Antibody variants against a putative redox protein

The target was a putative redox protein from Alphaproteobacteria, annotated as a regulator of disulfide bond formation. Its binding site was mostly helical, with hydrophobic side chains set among charged ones.

Target sequence: MSDGDTLDLRGLKCPLPVLRLRKHLRDLASGAKIRIETTDPLAVIDIPHFCQEAGHPLISNEAVDGGHAFVIEKA

Starting antibody Fv: VH: QVQLVQSGAEVKKPGSSVKVSCKASGGTFSNFRYHWVRQAPGQGLEWMGEINTLDGSTDYNQRFKGRVTITADESTSTAYMELSSLRSEDTAVYYCARLYPYEGRSDSGIWGQGTLVTVSS VL: DIVMTQTPLSLSVTPGQPASISCRSSQSVEDKDGFIMLHWYLQKPGQSPQLLIYELSNRFSGVPDRFSGSGSGTDFTLKISRVEAEDVGVYYCMQLTYEPYTFGQGTKLEIK

Here is the predicted structure of the unmutated complex.
């Protein structure tokens, strides 16, 4: 996964990470993947909920430097 | 349906402290951000601060940071706001709230019933 | 702090007629990505505030479509296409783009 597909959402309080992710996914082709990085602890709840409700597969969720990183596939 | 049920009205003297409770009843308490907002009689609304129940972190409006403390107790499903060094201008109705709705969190956007705190000598 | 200024402060409307409430911010509440976290609340007499519009123009669940929000930059508007008796109360705008979060001073809507 290239660094060009990474969206930096660190420092944003929920629901802002979901809103930014939703906007970015709108511009992606079906099957494309995006990595996002977050620091708000609530993102580990909100990002998976958004993915499930919007129908975008959540590929990974892992703890990283001071937060979490998620990989989402545009459906 | 979840409700935010707040503690009863209080009468306080200047210089004292008050601690208002906010219990999530009939639903989930955890994994939300709880905000405190006050409203002086006949006046508008003023945001005081918030707590993230997942990690206990808080953010305060600078106007209150020296006097307000917001906490949460997961075991009783209750958030608290304590305001110290009370003055007459702190007379207000104090609300707790989950302020922001968004996809996947349909149980946000709710407010407690409010708690009147009267500060008089 | 961002000051939110509402006009008018009081509004008296005949049932069935439209109403419009303005909210202006002392500086932009649009973030670098174009998001505007501007909400509208209604506080009915003796009640807690209730959410009407979130993120500029989205109606909250259960809010009638006669309510709509719009605006950009520093100028925002809540419109009620046909005022009903249940719409009586005080309307507040709130910005949540930048801390500390701030409310307008309120607009009281009454029925003529």
């Amino acid at each position: 996964m290239s660094d060009g597909d990474t969206l930096d959402l660190r420092g944003l309080k929920c629901p802002l990470p979901v809103l930014r992710l939703r906007k970015h996914l709108r511009d992606l082709a079906s099957g494309a993947k995006i990595r996002i990085e977050t620091t708000d602890p609530l993102a580990v709840i909100d990002i998976p909920h958004f993915c499930q409700e919007a129908g975008h597969p959540l590929i990974s969720n892992e703890a990283v430097d001071g937060g979490h990183a998620f990989v989402i596939e545009k459906a | 349906q979840v409700q935010l049920v707040q503690s009863g009205a209080e009468v306080k003297k200047p210089g004292s402290s008050v601690k208002v409770s906010c219990k999530a009843s009939g639903g989930t308490f955890s994994n939300f951000r709880y905000h405190w907002v006050r409203q002086a009689p006949g006046q508008g609304l003023e945001w005081m601060g918030e707590i993230n129940t997942l990690d206990g972190s808080t953010d305060y409006n600078q106007r209150f940071k020296g006097r307000v403390t917001i906490t949460a107790d997961e075991s009783t499903s209750t958030a608290y706001m304590e305001l110290s060094s009370l003055r007459s201008e702190d007379t207000a109705v104090y609300y707790c709230a989950r302020l922001y709705p968004y996809e996947g969190r349909s149980d946000s956007g709710i407010w407690g019933q409010g708690t009147l705190v009267t500060v008089s000598s | 702090d961002i000051v939110m200024t509402q006009t008018p402060l009081s509004l008296s409307v005949t049932p069935g007629q439209p109403a419009s409430i303005s909210c202006r911010s002392s500086q932009s509440v649009e973030d670098k990505d174009g998001f505007i976290m501007l909400h509208w609340y209604l506080q009915k007499p003796g009640q807690s505030p209730q959410l009407l519009i979130y993120e500029l123009s989205n109606r909250f669940s259960g809010v009638p479509d006669r309510f709509s929000g719009s605006g950009s930059g520093t100028d925002f508007t809540l419109k009620i296409s046909r005022v009903e008796a249940e719409d009586v109360g005080v309307y507040y705008c709130m910005q949540l783009t930048y801390e500390p979060y701030t409310f307008g001073q309120g607009t009281k809507l009454e029925i003529k």

All structures and outcomes were computed, and no binding was measured. Numbering ran sequentially along each chain. The starting heavy chain met target K13 to P15, R22 and residues between D40 and H49, while the light chain covered target K13, L16, L19, R20, R22 and K23. Each candidate was compared with the parent sequence, the best design up to that point.

The first candidate combined heavy-chain G104N with light-chain D33Y. The glycine backbone had hydrogen-bonded to target H49, and the aspartate had a salt bridge to target R20 and a backbone hydrogen bond to K23. The pair was predicted to diminish binding. No reliable pose emerged, so lost charge pairing and crowding at the glycine were only possible explanations.

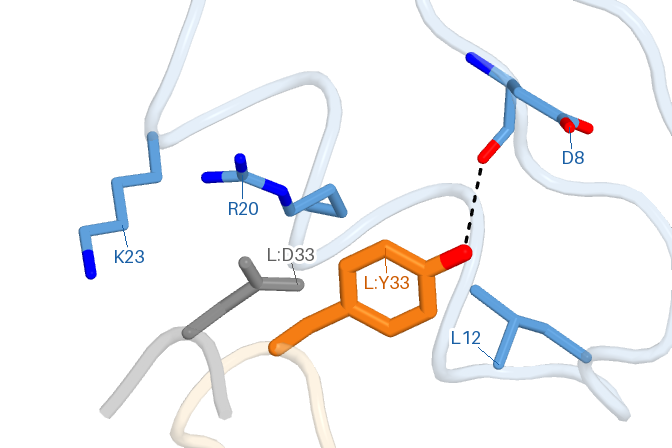
Light-chain D33Y near target R20 and K23, with the old side chain gray, the new one orange and target residues blue. Only one of the repeated predictions is pictured each time, with dashes for its possible hydrogen bonds; some don't hold up in repeat predictions, and the text doesn't count them.

Heavy-chain E50K/light-chain F35G changed a glutamate paired with target K13 and a ring lying against target L19, R20 and K23. Predicted binding diminished. The complex could not be placed confidently, but facing lysine with lysine and removing the ring were both plausible costs.

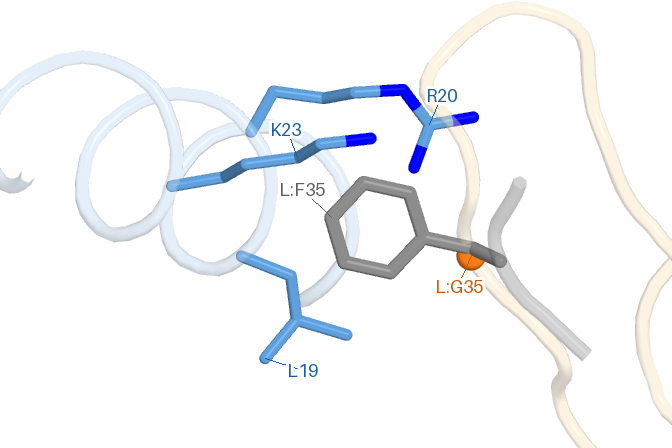
Light-chain F35G, laid onto the parent pose, beside target L19, R20 and K23.

Next came heavy-chain Y102N/light-chain E55I. The tyrosine had touched target P15 and hydrogen-bonded to D46; the glutamate had touched target L19 and paired with R22. Predicted binding was essentially unchanged, and the parent sequence stayed. The asparagine only grazed the target, while the isoleucine kept the L19 contact. Gains elsewhere, including a hydrogen bond from heavy-chain Y100 to the target C14 backbone, may have offset the losses.

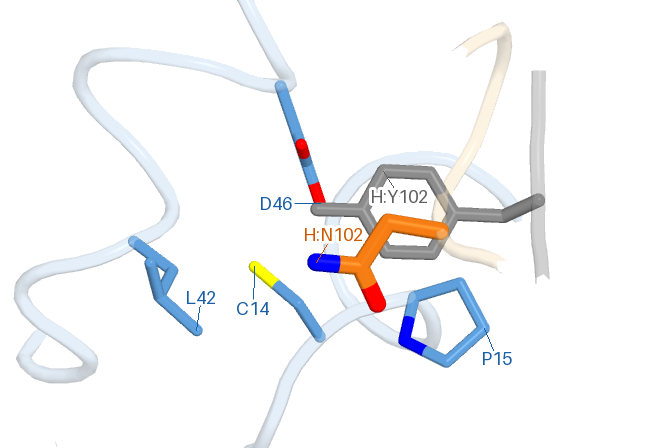
Heavy-chain Y102N among target C14, P15, L42 and D46, with the old binder laid onto the new pose.

In heavy-chain D55T/light-chain M37L, the aspartate had rested on target P41 and the methionine on target L16 and L19. These edits were predicted to diminish binding. Without a dependable pose, the cause remained unclear.

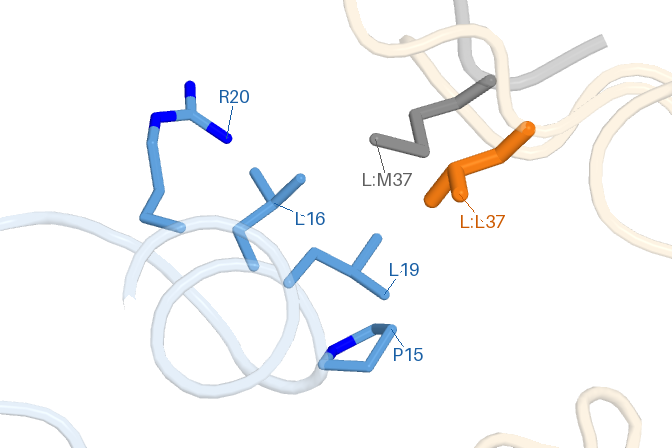
Light-chain M37L with target P15, L16, L19 and R20.

Heavy-chain N52V/P101T replaced an asparagine that hydrogen-bonded to target D40 and touched L42, and a proline with no consistent contact. This candidate was predicted to boost binding greatly and became the parent sequence. The valine sat against target P41 and L42, the threonine brushed target D46, and light-chain E55 lost its salt bridge to target R22. A small nonpolar side chain probably suited the proline and leucine surface, though neither edit was tested alone.

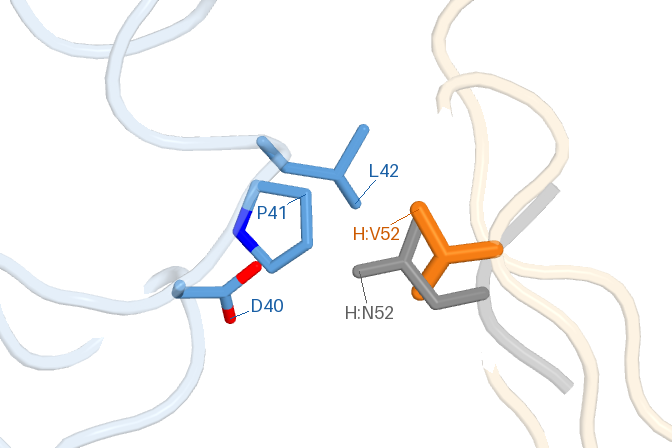
Heavy-chain N52V beside target D40, P41 and L42.

Heavy-chain R33Y/light-chain E99L followed. The arginine had paired with target D40 and touched L42 and the like-charged K13, while the glutamate had paired with that lysine. Modelled binding diminished. The tyrosine hydrogen-bonded to target D40 and contacted K13, C14 and L42, but the leucine found no lasting partner. Losing the salt bridges probably outweighed any relief from repulsion.

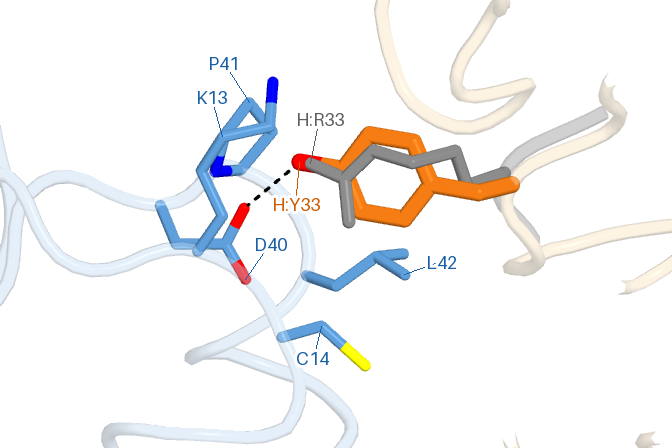
Heavy-chain R33Y among target K13, C14, D40 and L42.

Light-chain K32D/T97L altered two residues without persistent target contacts. The edits were predicted to boost binding and were carried forward. The aspartate lightly touched target R20 and the leucine target L16, which light-chain D31 now also contacted. Exchanging positive for negative charge near the arginine may have helped, although such faint contacts gave limited evidence.

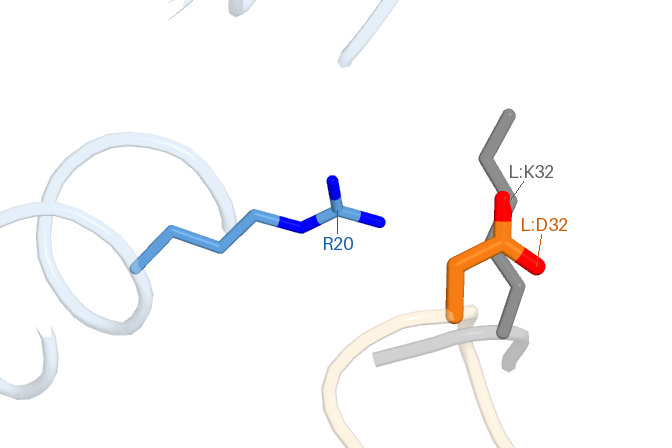
Light-chain K32D near target R20.

Heavy-chain V52Y/light-chain Y101K changed the valine on target P41 and L42 and a tyrosine that skimmed target K13. Predicted binding diminished sharply. No trustworthy pose resulted; excess bulk at the valine site and a positive charge near target K13 were both possible causes.

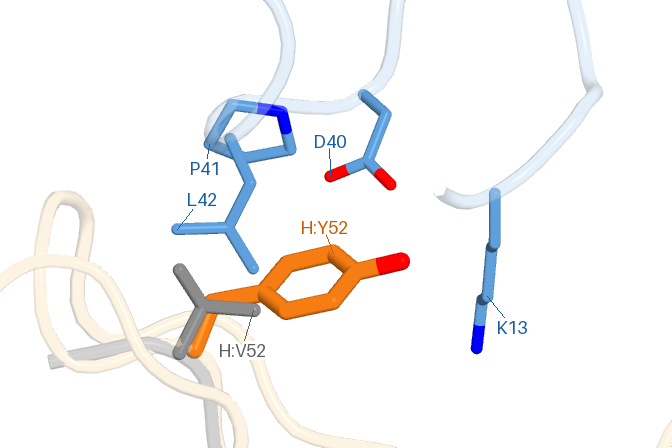
Heavy-chain V52Y, laid onto the parent pose, with target K13, D40, P41 and L42.

Before heavy-chain F32S/L54W, the phenylalanine had only brushed target L42, and the leucine target P41, V44 and I45. The combination was predicted to diminish binding. The tryptophan pressed more fully on the leucine's neighbours and the serine remained marginal, while heavy-chain R33 lost its packing against target K13. The contacts did not clearly explain the result.

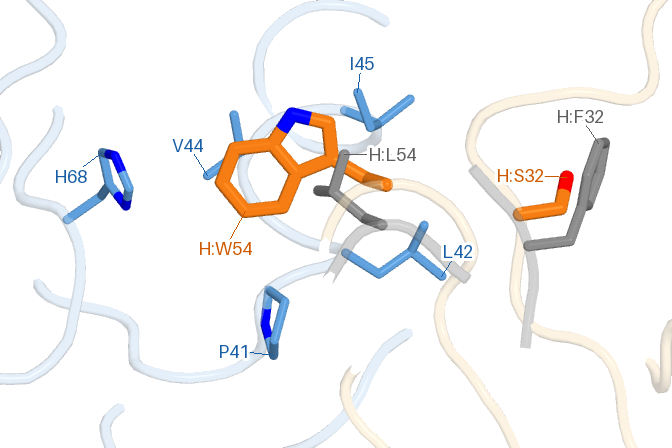
Heavy-chain F32S/L54W with target P41, L42, V44 and I45.

Heavy-chain L54I/light-chain L96R changed that same loosely placed heavy-chain leucine and a light-chain leucine with no regular contact. A boost in binding was predicted, and both edits entered the parent sequence. The isoleucine settled against target L42 and I45, and the arginine just reached target C14. Heavy-chain T101 gained packing on target C14 and light-chain E99 on target K13, while heavy-chain Y100 left target P15. Isoleucine's branching may have fitted the hydrophobic patch better, but its share could not be separated from the arginine's.

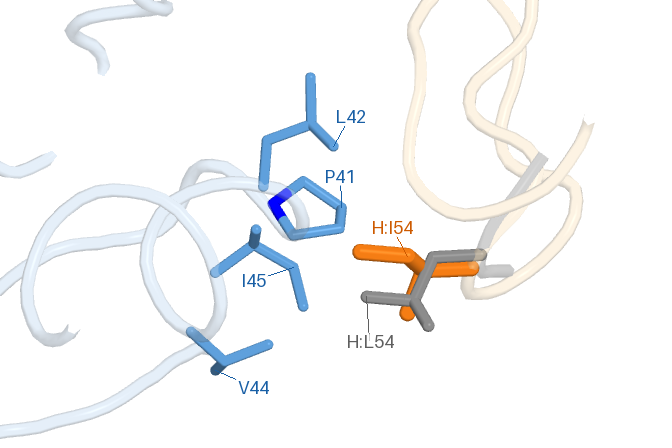
Heavy-chain L54I beside target P41, L42, V44 and I45.

In heavy-chain D59I/light-chain F35Y, the aspartate had paired with target K13 and the phenylalanine had covered target L16, L19, R20 and K23. This candidate was predicted to diminish binding greatly. The isoleucine scarcely reached the lysine, and the tyrosine hydrogen-bonded to the target L19 backbone but no longer lay on R20. Light-chain D33 also lost its hydrogen bond to target H24. New hydrogen bonds apparently could not make up for these losses and the missing salt bridge.

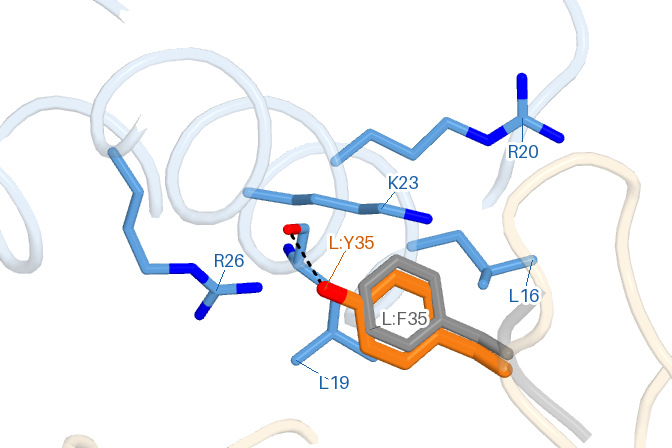
Light-chain F35Y among target L16, L19, R20 and K23.

Heavy-chain R105L/light-chain D33Q neutralized the salt-bridge partners of target D46 and R20, respectively; the light-chain aspartate had also hydrogen-bonded to target K23 and H24. Computed binding diminished. The leucine made no stable contact, while the glutamine still touched target R20 and kept the backbone bond to K23. Light-chain D32 took up a salt bridge to target R20, seemingly too little to replace the original pairings.

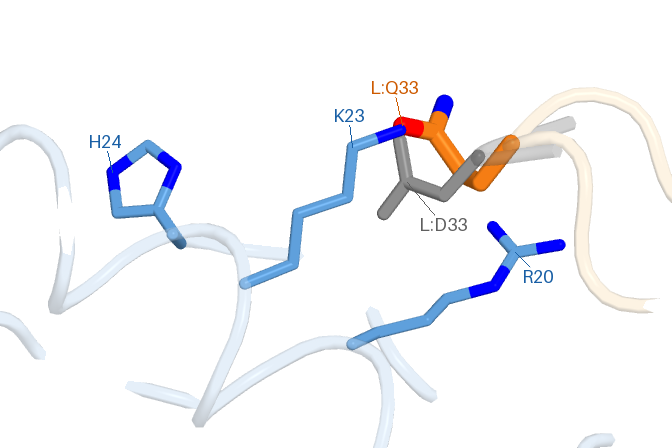
Light-chain D33Q with target R20, K23 and H24.

Heavy-chain V52I/Y102P edited the valine on target P41 and L42 and the tyrosine spanning target P15, V18 and D46, with its hydrogen bond to the D46 backbone. The pair was predicted to diminish binding. Of those target contacts, the isoleucine kept only P41 and the proline only P15. Reduced coverage or a constrained loop might have been responsible, although an earlier candidate had tolerated losing this tyrosine.

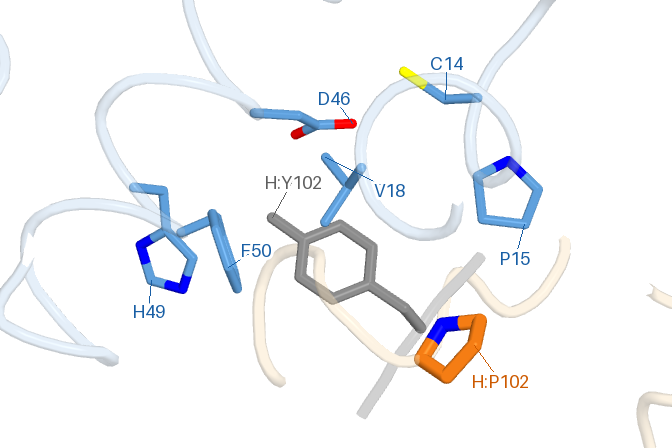
Heavy-chain Y102P near target P15, V18, D46 and F50.

Heavy-chain V52Y/light-chain E99Q replaced the same valine and the glutamate paired with target K13. Binding was predicted to diminish markedly. The tyrosine contacted target P41 and L42 and hydrogen-bonded to D40. The glutamine still touched target K13, but the salt bridge there disappeared, as did that from heavy-chain E50. Weaker charge pairing was a likely cost, and the bulky tyrosine may have disturbed its neighbours.

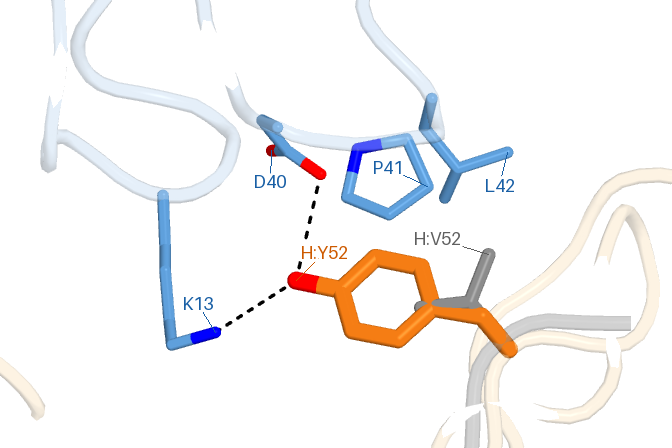
Heavy-chain V52Y among target K13, D40, P41 and L42.

Heavy-chain Y102K/light-chain E55F changed the tyrosine on target P15, V18 and D46 and a glutamate that by then only grazed target P15 and L19. Predicted binding diminished steeply. The lysine held no consistent contact, while the phenylalanine lay on target P15 and L19. Light-chain M37 lost target P15, and heavy-chain T101 lost target C14. Since the earlier asparagine and isoleucine pair had been neutral, the added charge or bulk seemed likelier causes than removal of the tyrosine alone.

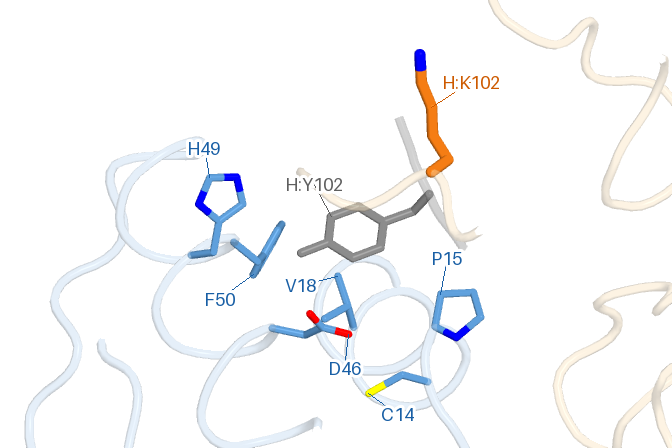
Heavy-chain Y102K near target P15, V18, D46 and H49.

The best design overall carried heavy-chain N52V/L54I/P101T and light-chain K32D/L96R/T97L. Together these edits were predicted to boost binding greatly over the start, with a confidently modelled interface.

Final antibody Fv: VH: QVQLVQSGAEVKKPGSSVKVSCKASGGTFSNFRYHWVRQAPGQGLEWMGEIVTIDGSTDYNQRFKGRVTITADESTSTAYMELSSLRSEDTAVYYCARLYTYEGRSDSGIWGQGTLVTVSS VL: DIVMTQTPLSLSVTPGQPASISCRSSQSVEDDDGFIMLHWYLQKPGQSPQLLIYELSNRFSGVPDRFSGSGSGTDFTLKISRVEAEDVGVYYCMQRLYEPYTFGQGTKLEIK

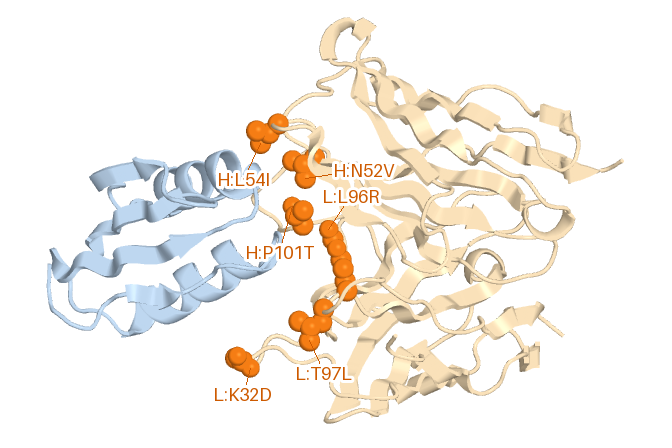
The whole final complex, with the target pale blue, the binder pale orange and side chains that differ from the start as orange spheres.

The predictions favored a binder that matched the target's charges. Heavy-chain E50 and D59 and light-chain E99 surrounded target K13, and acidic light-chain residues 31 to 33 faced target R20. Heavy-chain R33, E103 and R105 paired with target D40, R22 and D46, respectively.

They also favored compact, branched side chains, heavy-chain V52 and I54, over target P41, L42 and I45, with hydrophobic light-chain F35 and M37 covering the surface around target L16. Heavy-chain Y102 lay over target P15 and V18, though asparagine was tolerated there in one pairing, and heavy-chain G104 offered its backbone to target H49. Because edits always came in pairs, individual effects remained inferences, but the predictions argued against removing acids around target K13 or R20, placing large aromatics at heavy-chain 52 or 54, and putting lysine or proline at heavy-chain 102.